An arginine, one place from the end of the chain, marks the binding site on this target, a bacterial rubrerythrin diiron-binding domain-containing protein. The site combines that tail with neighbouring helices and a loop bearing a glutamate. The binder was an antibody Fv. All structures and outcomes here were computed, and none was checked by experiment.

Target sequence: MTIQTASEGISFARELETKSADFYEQLAGKFPAQAETFRSYAAANKKHVTNIERAYYGVITDAIEGCYAFKLEPEQYPLDWELGEVPELSSVLAKALQNEETIVRFYKEAAEQSKGTMADVPRAFLLVARKHEERIEELKSLAARQ

Starting design: VH: QVQLQESGPGLVKPSETLSLTCTVSGFSVSDYGWHWVRQAPGKGLEWLGVISTDGGTYYNTPFTSRLTISVDTSKNQFSLKLSSVTAADTAVYYCARGLQMAMDHWGQGTLVTVSS VL: EIVLTQSPDFQSVTPKEKVTITCRASQSVYFLLHWYQQKPDQSPKLLIKHATTLESGIPSRFSGSGSGTDFTLTINSLEAEDAATYYCQQAFSSPRTFGQGTKLEIK

Numbering is sequential along each chain. Binder residues are marked HC (heavy chain) or LC (light chain), and unmarked residues are the target's.

At the start, HC D31 formed a salt bridge with that arginine, R145, while HC G33 and HC Q100 hydrogen-bonded to the backbone of R145 and A144, respectively. LC R96 paired with the loop's E88, and HC M101, LC Y30, LC L32 and LC F92 covered the helical surface. Each variant was compared with the reference, the best design up to then.

## Variant 1: HC 31 and 54

Substituting D to E at HC position 31 and D to S at HC position 54 made a far poorer predicted binder. HC D31 had paired with R145, and HC D54 had grazed F31, A33, Q34 and L89. Glutamate keeps the charge but reaches farther, which might spoil the pairing. The variant could not be placed reliably, so the cause stayed uncertain.

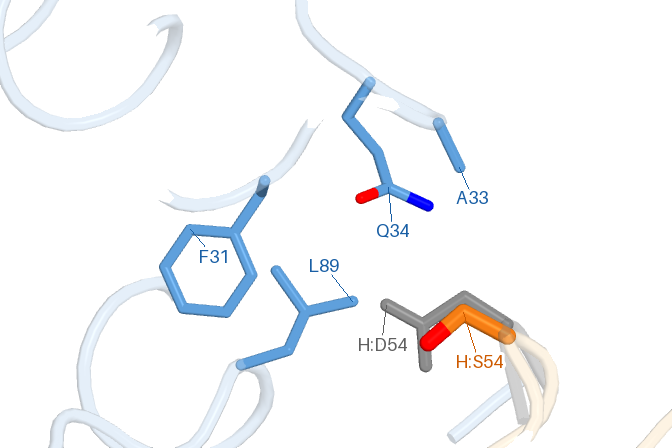
D to S at HC position 54 near F31, A33, Q34 and L89, with the old side chain gray, the new one orange and target residues blue. The close-ups each come from a single predicted structure, whose polar contacts are dashed; only those that persist from model to model count as bonds in the text.

## Variant 2: HC 32 and LC 32

With Y to W at HC position 32 and L to G at LC position 32, the design ranked far worse. No dependable binding mode emerged. Glycine removed the side chain that had covered A94, and tryptophan may have been too bulky where HC Y32 had brushed R145.

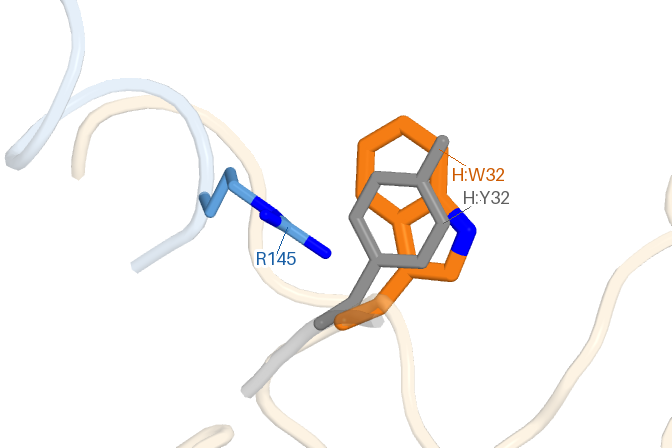
Y to W at HC position 32 beside R145, superimposed on the reference pose.

## Variant 3: HC 52 and 58

S to D at HC position 52 and Y to R at HC position 58 sharply decreased predicted affinity. In CDR-H2, HC S52 had lightly touched Q146 and HC Y58 had rested against E88. Arginine might seem a natural partner for E88, but it cost an aromatic surface, and the new aspartate may have been repelled by that glutamate. The model was too uncertain to tell.

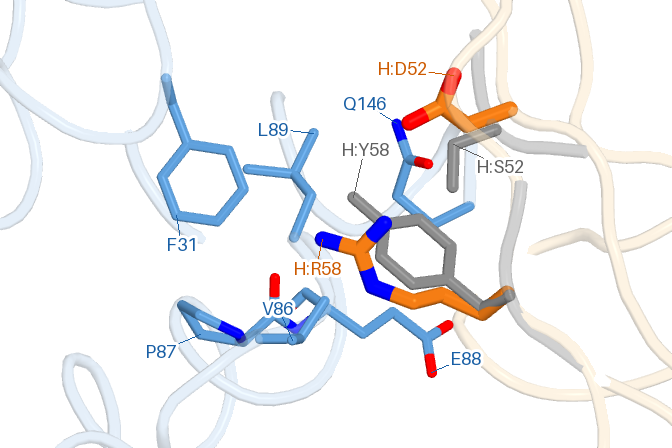
Y to R at HC position 58 and S to D at HC position 52, overlaid on the reference pose near V86, P87, E88 and Q146.

## Variant 4: HC 99 and LC 30

L to G at HC position 99, with Y to F at LC position 30, ranked better and became the reference. LC F30 kept the ring's contacts with L97, Q98 and E101 but lost the hydrogen bond to E101, suggesting that the hydroxyl was dispensable. HC G99 only skimmed A144 and Q146, as the leucine had, and HC M101 lost contact with S90. These contacts did not explain the gain, though glycine may have eased strain in CDR-H3.

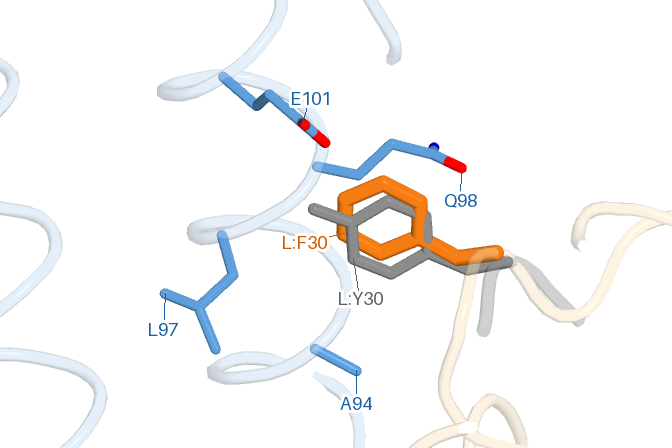
Y to F at LC position 30, with A94, L97, Q98 and E101.

## Variant 5: HC 99 and 100

The reversion G to L at HC position 99, joined by Q to V at HC position 100, came out far behind in the prediction. HC Q100 had made main-chain hydrogen bonds with A143 and A144, whereas the variant found no trustworthy placement. Leucine had been tolerated in the starting design, so valine, which branches close to the backbone, may have contributed by distorting the loop.

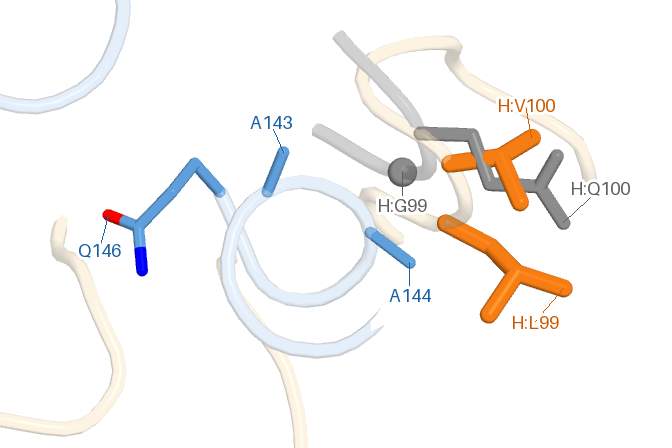
Q to V at HC position 100 and G to L at HC position 99, near A143, A144 and Q146.

## Variant 6: LC 30 and 92

F to N at LC position 30 and F to M at LC position 92 were together predicted to be strongly deleterious. LC N30 gained a hydrogen bond to Q98 but no longer reached L97 or E101. LC M92 lay against K95 instead of A94 and Q98. The new polar bond apparently could not repay the loss of hydrophobic cover on this helix.

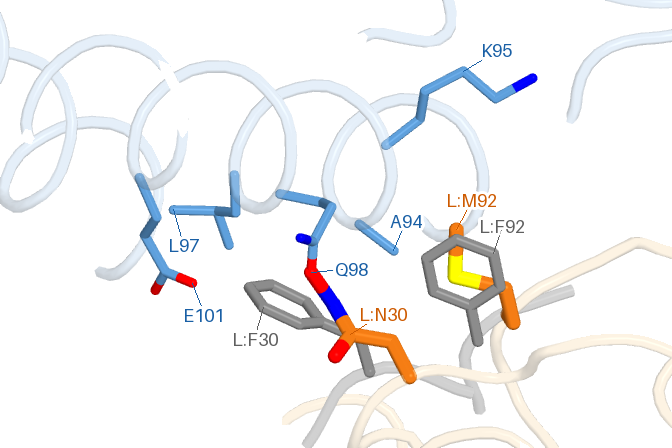
F to M at LC position 92 and F to N at LC position 30, with A94, K95, L97, Q98 and E101.

## Variant 7: HC 101 and LC 96

The variant with M to Y at HC position 101 and R to S at LC position 96 ranked far worse. Its position on the target was unresolved. HC M101 had nestled among L93, A94 and A143, where a rigid ring may fit poorly. Serine, short and uncharged, could not reproduce the salt bridge from LC R96 to E88.

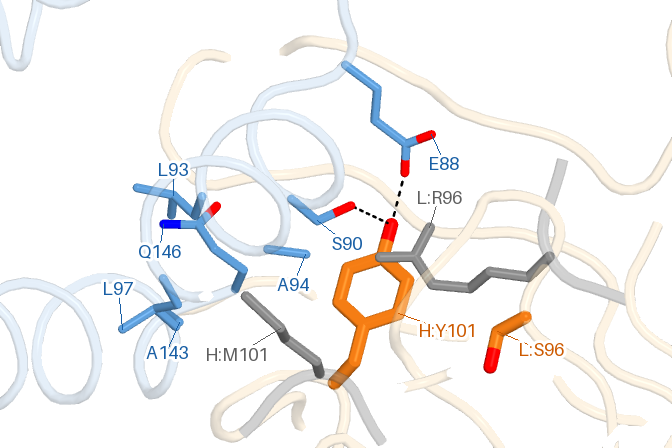
M to Y at HC position 101 and R to S at LC position 96, among E88, S90, L93, A94 and A143.

## Variant 8: HC 57 and 100

After T to I at HC position 57 and Q to D at HC position 100, predicted affinity increased, and both substitutions were kept. HC D100 retained the main-chain bonds to A143 and A144, though it no longer pressed against A144. Neither residue at HC position 57 engaged the target steadily. Elsewhere, HC T53 gained contact with R145, so the benefit may have been indirect, and neither substitution could be credited alone.

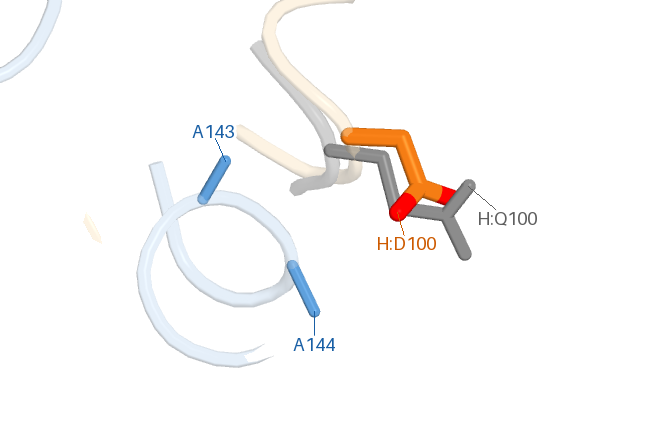
Q to D at HC position 100 beside A143 and A144.

## Variant 9: HC 32 and LC 30

Y to D at HC position 32 plus F to V at LC position 30 gave a much poorer predicted binder. In the reference, HC Y32 leaned on R145 and LC F30 spanned L97, Q98 and E101. No reliable complex was obtained, but losing both rings plausibly outweighed any attraction between aspartate and R145.

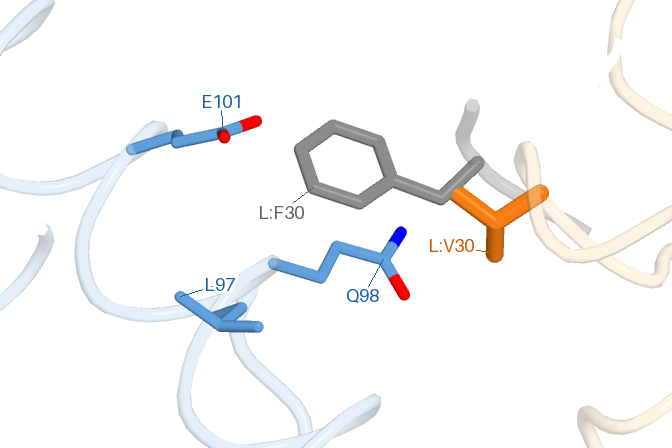
F to V at LC position 30, with L97, Q98 and E101.

## Variant 10: HC 52 and LC 96

With S to L at HC position 52 and R to N at LC position 96, predicted affinity decreased steeply. Neither new residue held a lasting contact, so the salt bridge to E88 and the hydrogen bond to S90 vanished. The binder also shifted, drawing HC Y58 off P87 and HC T53 off R145. This suggested that LC R96 helped anchor the whole arrangement, although the larger leucine may have shared the blame.

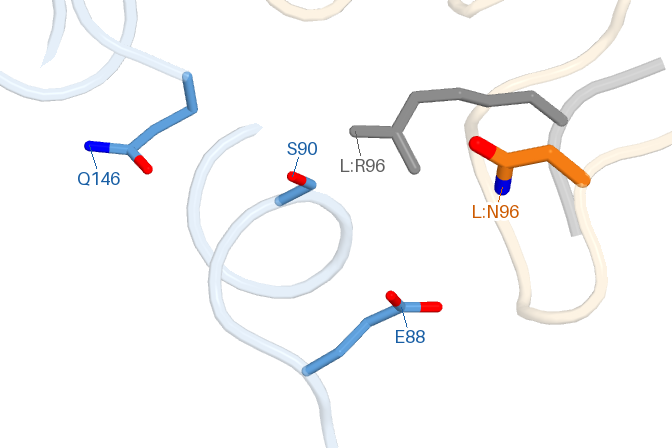
R to N at LC position 96 near E88, S90 and Q146.

## Variant 11: HC 31 and 52

D to Y at HC position 31 and S to Y at HC position 52 left the design far behind in the prediction. HC D31 had made a backbone hydrogen bond to R145, and HC S52 had sat just within reach of E88 and Q146. The added rings may have crowded the target's tail, but the variant's geometry was too doubtful to confirm this.

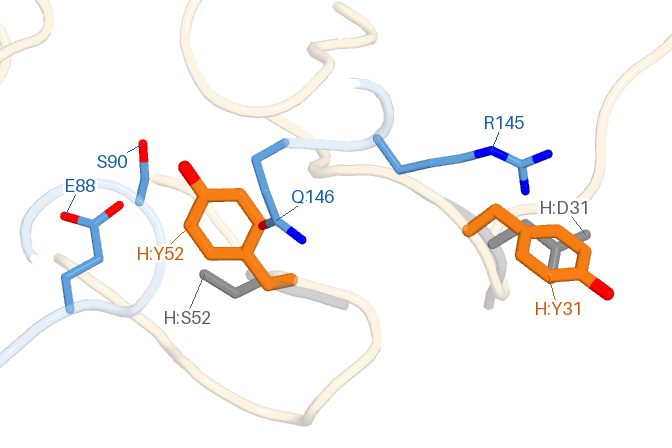
S to Y at HC position 52 and D to Y at HC position 31, placed on the reference pose with E88, S90, R145 and Q146.

## Variant 12: HC 54 and 98

Combining D to T at HC position 54 with G to N at HC position 98 was predicted to be highly deleterious. HC D54 had by now settled against L89, while HC G98 lay at the fringe of A144, R145 and Q146. There may have been no room for asparagine there, but without a credible model the cause remained open.

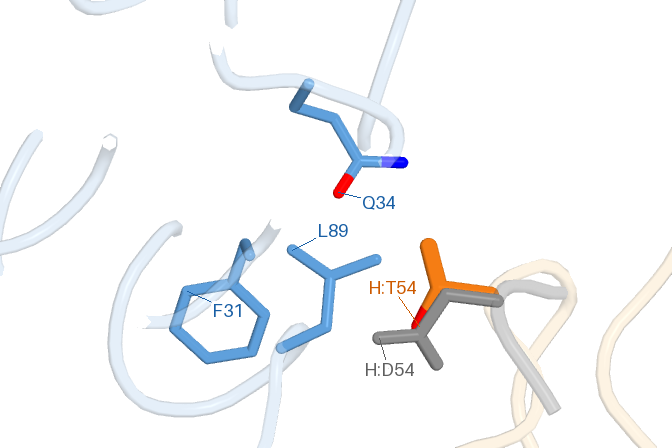
D to T at HC position 54, superimposed on the reference pose near F31, Q34 and L89.

## Variant 13: LC 30 and 52

F to I at LC position 30, with T to K at LC position 52, came out ahead in the prediction and became the reference. LC I30 held L97 and Q98 but released E101, while neighbouring LC F31 gained contact with L97 and E101. The smaller isoleucine may have made room for that ring. LC K52 had no persistent contact, though a longer-range charge effect was possible. Meanwhile, HC M101 traded A94 for S90, and LC S94 lost its hydrogen bonds to E88 and S91.

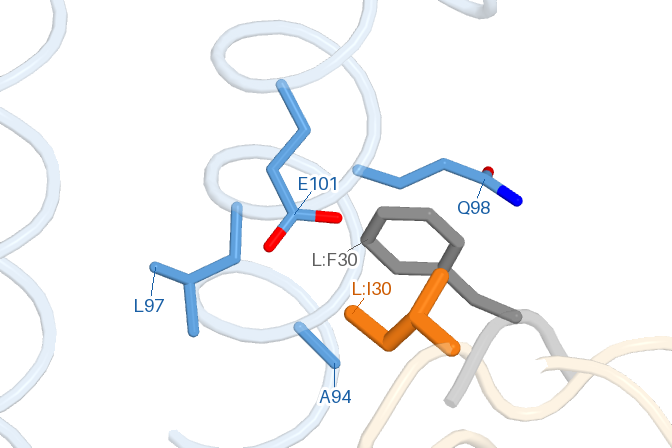
F to I at LC position 30, with A94, L97, Q98 and E101.

## Variant 14: HC 52 and 99

S to Y at HC position 52, paired with G to K at HC position 99, ranked far worse. HC Y52 hydrogen-bonded to E88 and lay against it and Q146, and HC K99 made a main-chain bond with Q146. However, HC T53 lost its hold on Q146, and LC I30 left L97. The new contacts seem to have displaced more useful ones.

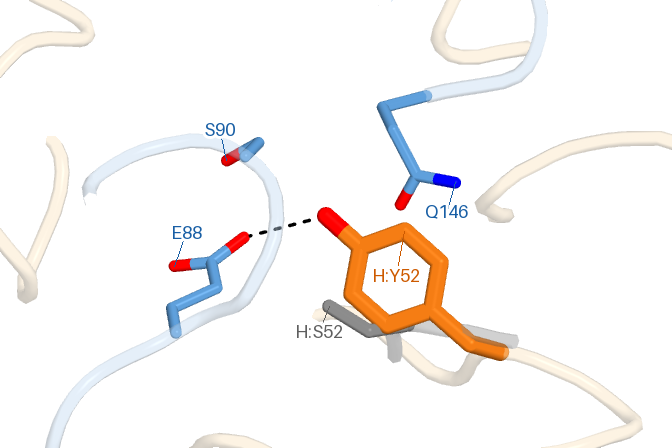
S to Y at HC position 52, with E88, S90 and Q146.

## What the predictions favor

Variant 13 was the best design overall and ranked far better than the start. It carried HC I57, HC G99, HC D100, LC I30 and LC K52, and its interface was predicted with confidence.

Final design: VH: QVQLQESGPGLVKPSETLSLTCTVSGFSVSDYGWHWVRQAPGKGLEWLGVISTDGGIYYNTPFTSRLTISVDTSKNQFSLKLSSVTAADTAVYYCARGGDMAMDHWGQGTLVTVSS VL: EIVLTQSPDFQSVTPKEKVTITCRASQSVIFLLHWYQQKPDQSPKLLIKHAKTLESGIPSRFSGSGSGTDFTLTINSLEAEDAATYYCQQAFSSPRTFGQGTKLEIK

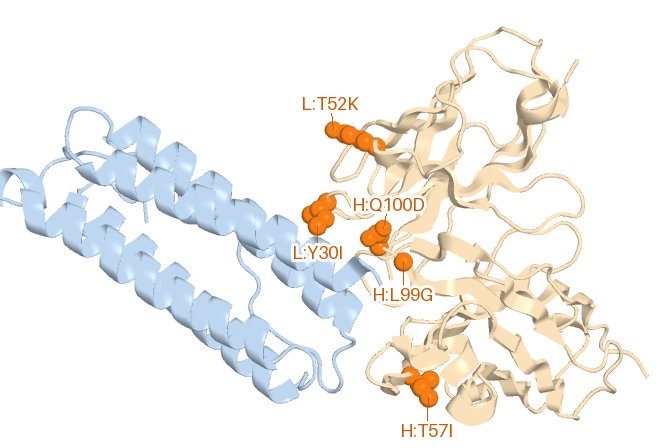
The final complex, with the target pale blue, the binder pale orange and side chains that differ from the start as orange spheres.

Because substitutions came in pairs, preferences at single positions are inferences. At the target's tail, the predictions favor main-chain hydrogen bonds from HC G33 to R145 and from HC D100 to A143 and A144, supported by HC Y32 against R145 and the small, polar HC T53 at Q146. At the loop, they favor a long positive side chain, LC R96, reaching E88 and S90, with the ring of HC Y58 over P87 and E88.

On the helices, they favor hydrophobic cover: flexible HC M101 at L93 and A143, LC L32 and LC F92 over A94, and isoleucine or phenylalanine at LC position 30 on L97, alongside LC F31. They also favor small residues at HC positions 52, 98 and 99. The changes to avoid are adding bulk there, removing LC R96, and exchanging hydrophobic cover for a new polar contact.